Researcher: The starting design is a 64-residue minibinder against a nucleotidyltransferase family protein.

Target sequence: MKKSPLILIKPMYIDLSSLNYAFQTKPLLIGGMAMEYYGLRKSGADIDFVLTSADYVSLAKKHPDHLKDLYGDLGVCVGLFELWRTIMLFGYDFLADRALEEETYRVISLEKLLFLKTLGISVPKYEQDVRLLVQKIGDIQYGKDKQFGANHFVR

Starting binder sequence: MDEYKKKFKEAEEEFYKDIEKLLDKMGAEGAEDFSEEDDAELKRIIKKLKKNLSAIKKKMLEEQ

Modelled complex:
């Protein structure tokens, strides 16, 4: 029959409604949930997003007791959500380049995810993540993996 | 500001170029796993990127 496009194996649906906030710009999914989105490994419990500065400021004002500062990267924590203005000082516009679109959020591109994981390599599992990402990028580039389309890749 | 944005972009593009060359080599070998040589090259690429970005960030922060 016709194959529904995806399957996707049923990606993990991420419900943003618990934030009680209407984003001006779709938040950008990164981190372990982005790894899981690409089918590379299961994520831990935290759900990491990068926000535009405008959305970050608004959401941080709603949650003044849940702010964090990780070496200059400002964030706000709401339940399992970790909502960052920057990661390693890179902001939304840089990181969201060629992101994949979902209904209520975007997903960081494979190459930008590789870039971020490479920078965080002092965490042991990120070295393994980097290898998984390089293999996935290669599988897509050489046609072994067609799930995400060649257009979403380093060219 | 624009100068540093360009430098970050150049470092990122060099990183992707190095990764692409590694992938071409791995694909030419038909390998599905990282050989010891491929893994060593990946680590070299990572170290080079981190060194380049650290230098750019240090200069950028010193000019605030």
């Amino acid at each position: 029959m016709k194959k529904s496009p995806l399957i996707l194996i049923k990606p993990m649906y991420i419900d943003l409604s618990s934030l009680n906030y209407a984003f001006q710009t779709k938040p950008l999914l990164i981190g372990g949930m982005a790894m899981e989105y690409y089918g590379l490994r299961k994520s831990g419990a935290d759900i990491d997003f990068v926000l535009t500065s405008a959305d970050y400021v608004s959401l941080a004002k709603k949650h003044p007791d849940h702010l964090k500062d990780l070496y200059g990267d400002l964030g706000v924590c709401v339940g399992l959500f970790e909502l960052w203005r920057t990661i390693m000082l890179f902001g939304y516009d840089f990181l969201a380049d060629r992101a994949l679109e979902e209904e209520t959020y975007r997903v960081i591109s494979l190459e930008k995810l590789l870039f971020l994981k490479t920078l965080g390599i002092s965490v042991p599992k990120y070295e393994q993540d980097v290898r998984l990402l390089v293999q996935k990028i290669g599988d897509i580039q050489y046609g072994k993996d067609k799930q995400f389309g060649a257009n979403h890749f380093v060219r | 500001m624009d100068e540093y944005k360009k430098k970050f972009k150049e470092a990122e593009e060099e990183f992707y170029k190095d990764i692409e060359k590694l992938l071409d080599k791995m694909g030419a070998e038909g390998a599905e796993d990282f050989s010891e040589e491929d893994d060593a090259e990946l680590k070299r690429i990572i170290k080079k990127l981190k060194k380049n970005l650290s230098a750019i960030k240090k200069k950028m922060l010193e000019e605030q």

How does it sit on the target?

Modeller: All structures and binding effects here come from prediction, with no laboratory measurement behind them. The binder meets a largely helical surface with two helices and their connecting loop. In its first helix, F15, I19 and L23 line a nonpolar stretch that includes target L114, F115, V134 and I137, while E12 pairs with target K112. Loop residue F34 rests on target R131 and V134. The second helix lays L42, I46, L49 and L53 across target V130, I121, T118, L119 and F115.

Researcher: What does F34H, in the binder's loop, do as a first step?

Modeller: Predicted affinity decreases. The phenylalanine lies against target R131 and V134, whereas histidine leaves V134 and only grazes R131 and Q135. A smaller, more polar ring is probably a poorer cover for the valine and the arginine's hydrocarbon stem. F34 stays.

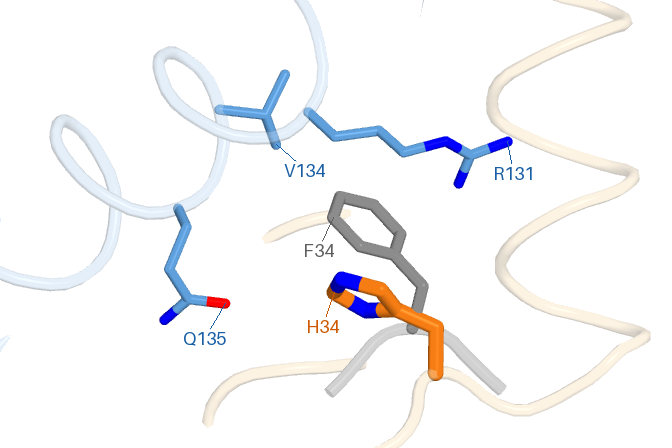
Binder mutation F34H beside target R131, V134 and Q135, with the old side chain gray, the new one orange and target residues blue. Only one of the repeated predictions is pictured each time, with dashes for its possible hydrogen bonds; the text goes by what most predictions agree on, which may be fewer bonds.

Researcher: What about I19L, in the first helix?

Modeller: It is predicted to destabilize the complex greatly, so I19 stays. Leucine keeps the isoleucine's contact with target L114 and adds V134 and F153. In the second helix, however, binder L42 loses target V130 and binder L49 loses target L119. Moving the side chain's branch point may alter how the helices settle together, and the added contacts do not appear to compensate.

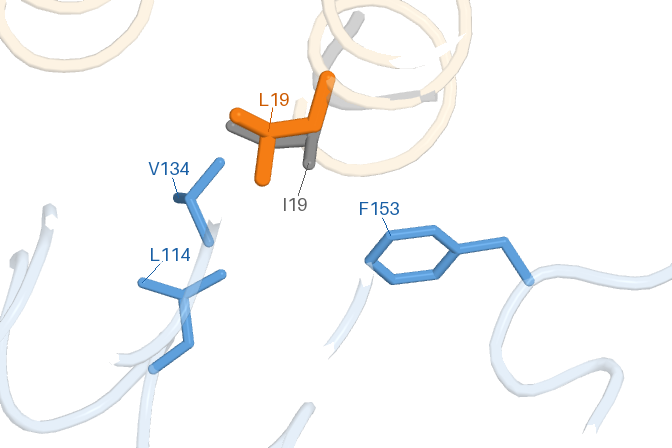
Binder mutation I19L with target L114, V134 and F153.

Researcher: And reversing a charge on that helix with E12K?

Modeller: Predicted affinity falls sharply, and the mutation is dropped. Lysine lies against target F94 and F115 as glutamate does, but the salt bridge to target K112 disappears. Putting a positive charge near that lysine is the likely problem. Binder K57 and L61 newly reach target M88 and Y71, without rescuing the design.

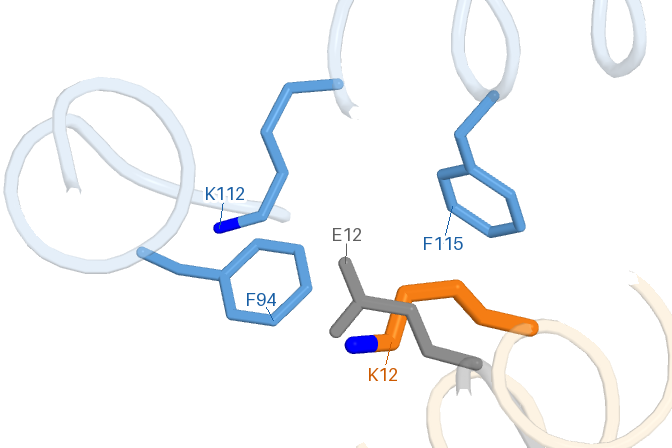
Binder mutation E12K with target F94, K112 and F115.

Researcher: How does E32P, in the loop, compare?

Modeller: Predicted affinity is essentially unchanged, so E32 remains. Its backbone hydrogen bonds to target Q135, which proline merely brushes, and binder L49 also loses target T118. The loop seems able to accept a rigid residue here and do without that bond.

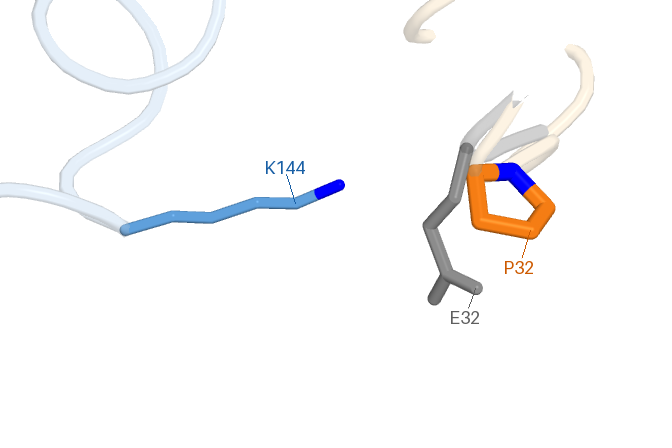
Binder mutation E32P with target K144.

Researcher: What happens with F8Y, early in the first helix?

Modeller: The complex is predicted to be about as stable as before. Phenylalanine meets target F90, while tyrosine, with its added hydroxyl, finds no lasting partner on the target. That suggests this ring contact contributes little. F8 is retained.

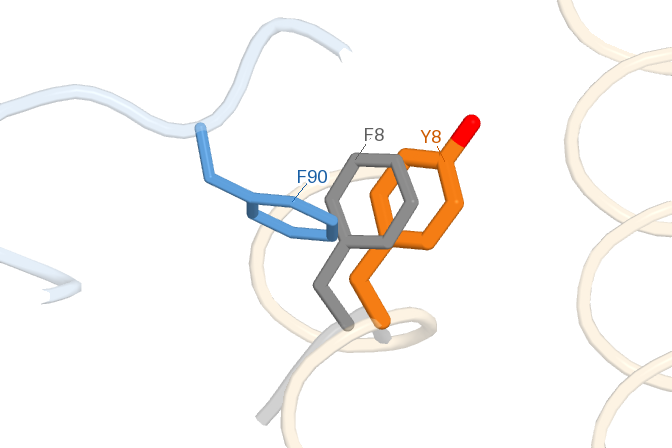
Binder mutation F8Y with target F90.

Researcher: And K57V, late in the second helix?

Modeller: It makes no real difference to predicted affinity and is not adopted. Lysine only skims target M88, and the shorter valine makes no persistent contact. A nonpolar side chain presumably offers little when it has nothing to bury itself against.

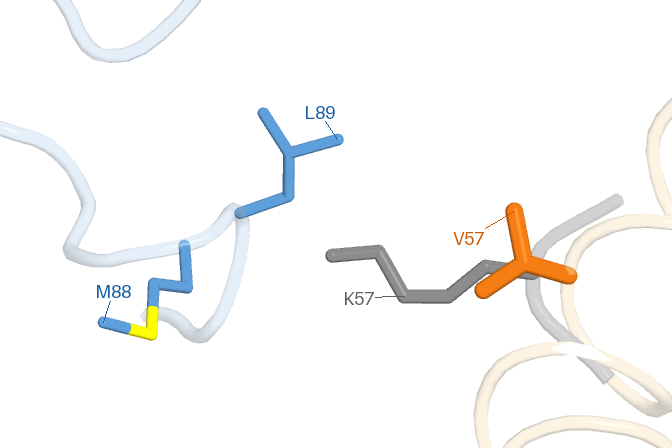
Binder mutation K57V with target M88 and L89.

Researcher: What does D39I do toward the other end of that helix?

Modeller: Predicted affinity holds level, and D39 stays. Aspartate forms a salt bridge with target R131, whereas isoleucine packs against the same residue. Arginine offers both a charged tip and a hydrocarbon stem, so one interaction may substitute for the other. Binder L49 loses target L119 here too, so that loss need not be costly.

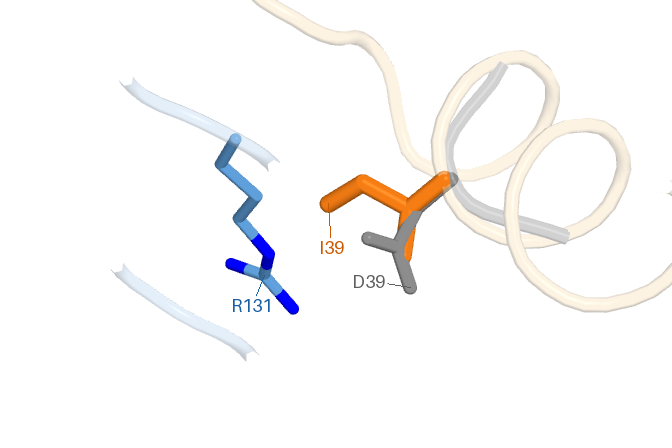
Binder mutation D39I with target R131.

Researcher: One turn along, how does L42I fare?

Modeller: This step is predicted to destabilize the complex. Leucine packs against target V130 and R131, but isoleucine makes only glancing contact with V130. Although they are the same size, isoleucine branches nearer the backbone and probably fills this space less well. Closer contact between binder E12 and target K112 does not offset that, and L42 is kept.

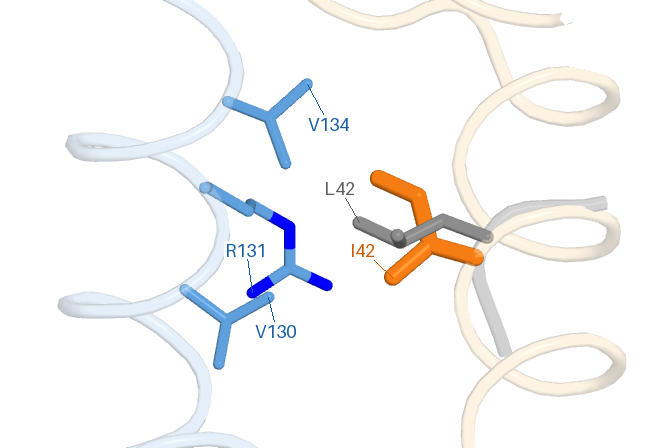
Binder mutation L42I with target V130, R131 and V134.

Researcher: What about K50Y, also in the second helix?

Modeller: Predicted affinity goes down, so K50 stays. Lysine lightly brushes target T118, L119, I121 and S122. Tyrosine hydrogen bonds to the T118 backbone and lies against L119, while binder L49 loses its own contact with L119. On paper that is a reasonable trade, and the contacts alone do not explain the decrease.

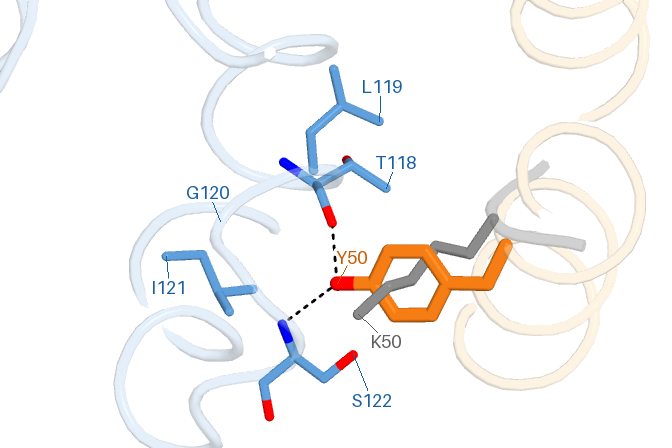
Binder mutation K50Y with target residues T118 through S122.

Researcher: And the neighboring mutation, L49Y?

Modeller: A large decrease in predicted affinity rules it out. Leucine nestles against target F115, T118 and L119, and tyrosine holds on to none of them. The first helix is affected too: binder E12 loses target F94, F15 loses target F115, and I19 shifts from target L114 to V134. The bulky, polar-tipped ring probably cannot fit the leucine's space and disturbs the wider interface.

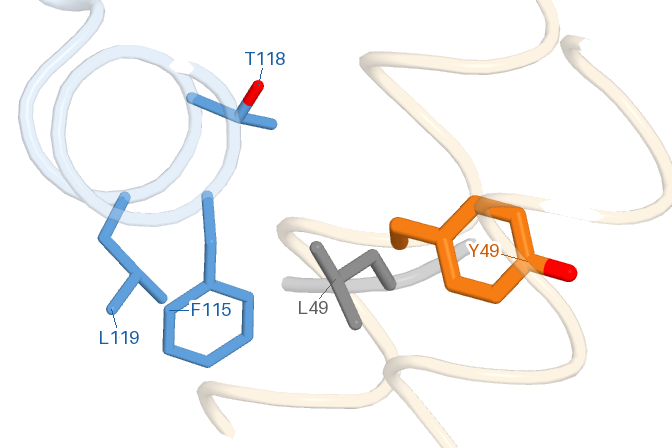
Binder mutation L49Y with target F115, T118 and L119.

Researcher: Back on the first helix, what does Y16L give?

Modeller: Predicted affinity stays about the same, and Y16 is retained. Tyrosine rests on target E111 and hydrogen bonds to its backbone. Leucine keeps the packing without the bond. Elsewhere, binder E12 packs against target K112 and binder L49 loses target L119. Neither the ring nor its hydroxyl seems indispensable.

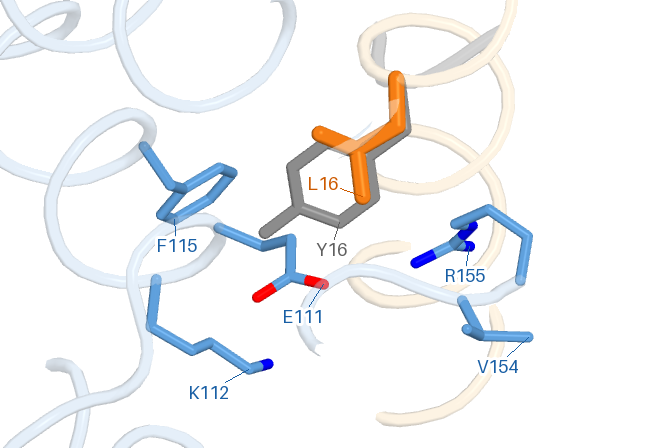
Binder mutation Y16L with target E111, K112, F115, V154 and R155.

Researcher: And Y16F at the same position?

Modeller: That is predicted to destabilize the complex severely, so tyrosine stays. The bond to target E111 goes, but leucine lacks it too, so that alone cannot be the reason. Phenylalanine still touches E111 and spreads onto target L114 and F115, while binder I19 loses L114. The ring may be moving into the nonpolar patch and displacing a better-fitting neighbor.

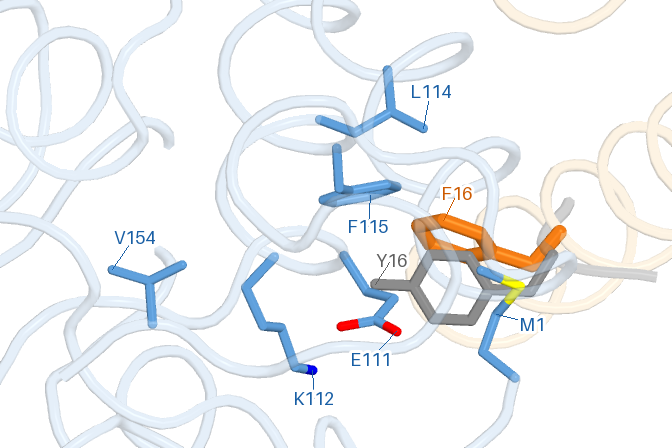
Binder mutation Y16F with nearby target residues, including E111, L114 and F115.

Researcher: What does the loop make of F34L?

Modeller: Predicted affinity decreases, and F34 is kept. Leucine preserves the contact with target R131 but loses V134, despite gains elsewhere, including a backbone hydrogen bond from binder A28 to target K144. Histidine also loses V134, so this position seems to need a side chain both large and nonpolar enough to span R131 and V134.

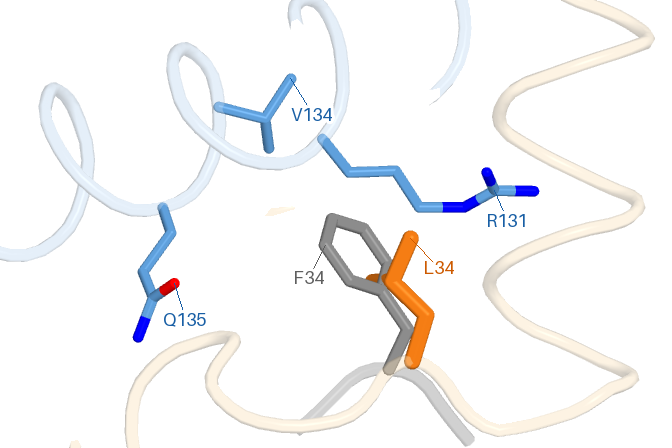
Binder mutation F34L with target R131, V134 and Q135.

Researcher: How about D33P beside it?

Modeller: The predicted stability of the complex hardly moves. Aspartate has only a faint contact with target Q135 and proline has no consistent one, while binder E12 gains packing with target K112. There is apparently little to lose here, and no benefit from stiffening the loop. The starting sequence remains the best design so far.

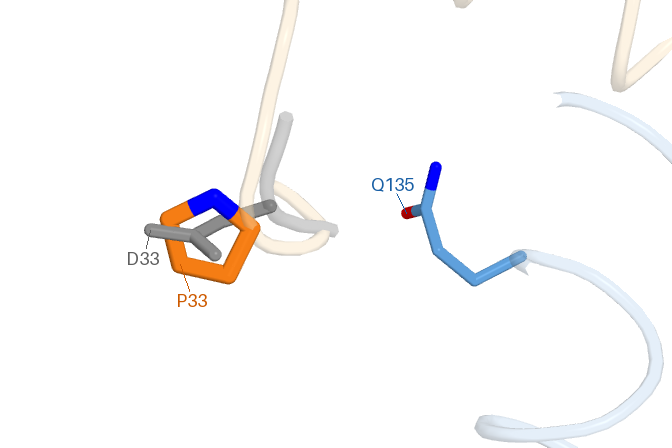
Binder mutation D33P with target Q135.

Researcher: What does G27H do at the end of the first helix?

Modeller: Predicted affinity increases. Glycine, having no side chain, scarcely reaches target Y142, whereas histidine packs against it. Binder I19 also gains contact with target V134. The new ring probably covers aromatic surface that glycine leaves open. G27H is carried forward in the best design so far.

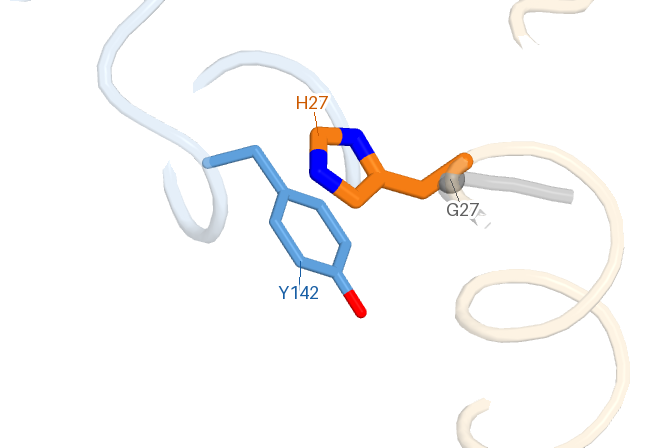
Binder mutation G27H with target Y142.

Researcher: With H27 in place, what comes of K50H in the second helix?

Modeller: Predicted affinity matches that of the best design so far, so K50 remains. Histidine replaces lysine's light contacts with a hydrogen bond to the target T118 backbone and packing on L119, which binder L49 again loses. Tyrosine makes the same trade with a poorer result, for reasons these contacts do not reveal. Neither ring gains anything by it.

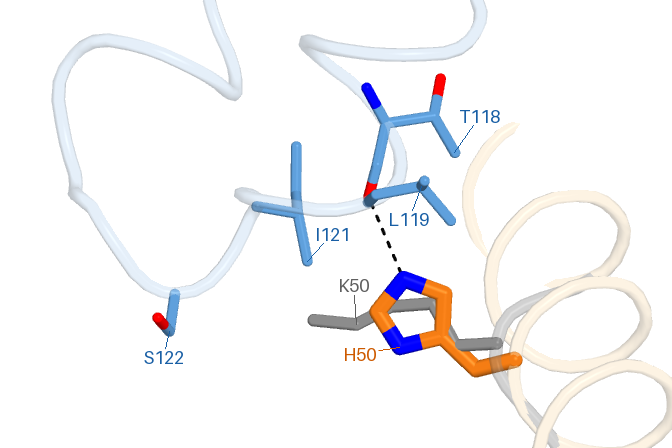
Binder mutation K50H with target T118, L119, I121 and S122.

Researcher: And trimming that helix's I46 with I46V?

Modeller: There is no appreciable change in predicted affinity. Valine retains the isoleucine's contacts with target T118 and I121, and binder K50 now also packs against I121. Both residues are nonpolar and branch next to the backbone, so the extra carbon seems dispensable. The design keeps I46.

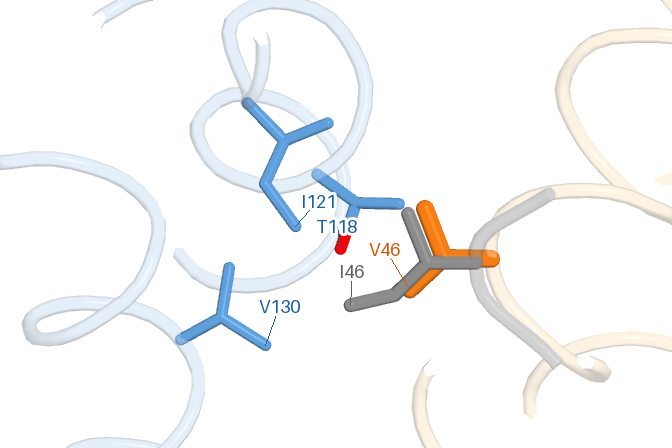
Binder mutation I46V with target T118, I121 and V130.

Researcher: What about L23I, in the first helix?

Modeller: It is predicted to stabilize the complex, and it joins G27H. Isoleucine keeps the leucine's contacts with target V134, I137 and G138 and adds Y142. Next door, binder D24 gains a hydrogen bond to target Q141. The different branching may seat this end of the helix more snugly.

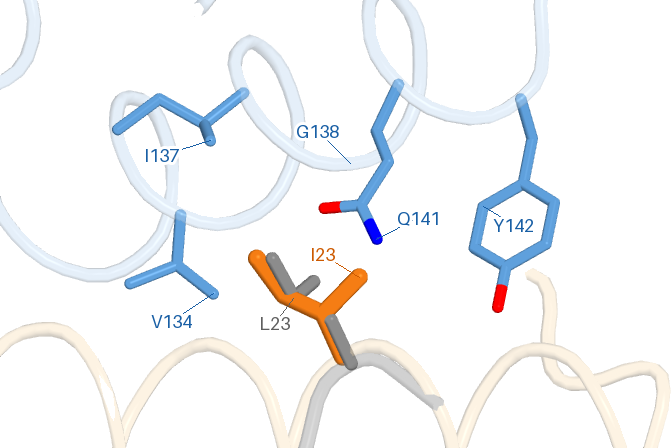
Binder mutation L23I with target V134, I137, G138, Q141 and Y142.

Researcher: Which design comes out best overall?

Modeller: The one carrying L23I+G27H. Its predicted affinity is far above the starting design's, and its interface is modelled with confidence.

Final binder sequence: MDEYKKKFKEAEEEFYKDIEKLIDKMHAEGAEDFSEEDDAELKRIIKKLKKNLSAIKKKMLEEQ

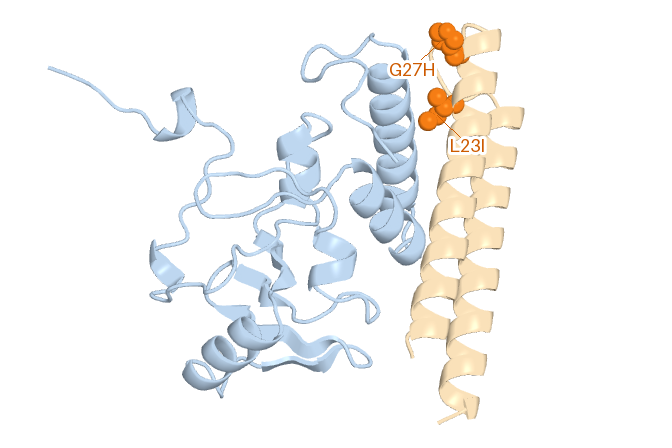
The final complex, with the target pale blue, the binder pale orange and the side chains that differ from the start as orange spheres.

Researcher: So what does this target want from a binder?

Modeller: The predictions favor a closely fitted nonpolar core. That means binder I19 against target L114 and V134, F34 across target R131 and V134, L42 on target V130, and L49 on target F115 and L119. Binder F15 and L53 also belong to this core, though neither is varied here. Shape matters as well as greasiness: isoleucine is preferred at binder positions 19 and 23, but leucine at 42.

Around the core, they favor an acidic binder residue at 12 facing target K112, and coverage of target Y142 by binder I23 and H27, with D24 hydrogen bonding to target Q141 and Y142. Binder positions 8, 32, 33, 39, 46 and 57 tolerate the substitutions tried, as do 16 with leucine and 50 with histidine.

The predictions argue against lysine at binder position 12, phenylalanine at 16, histidine or leucine at 34, and tyrosine at 49 or 50. They also caution against adding a contact at a neighbor's expense, since more contacts do not reliably mean higher predicted affinity.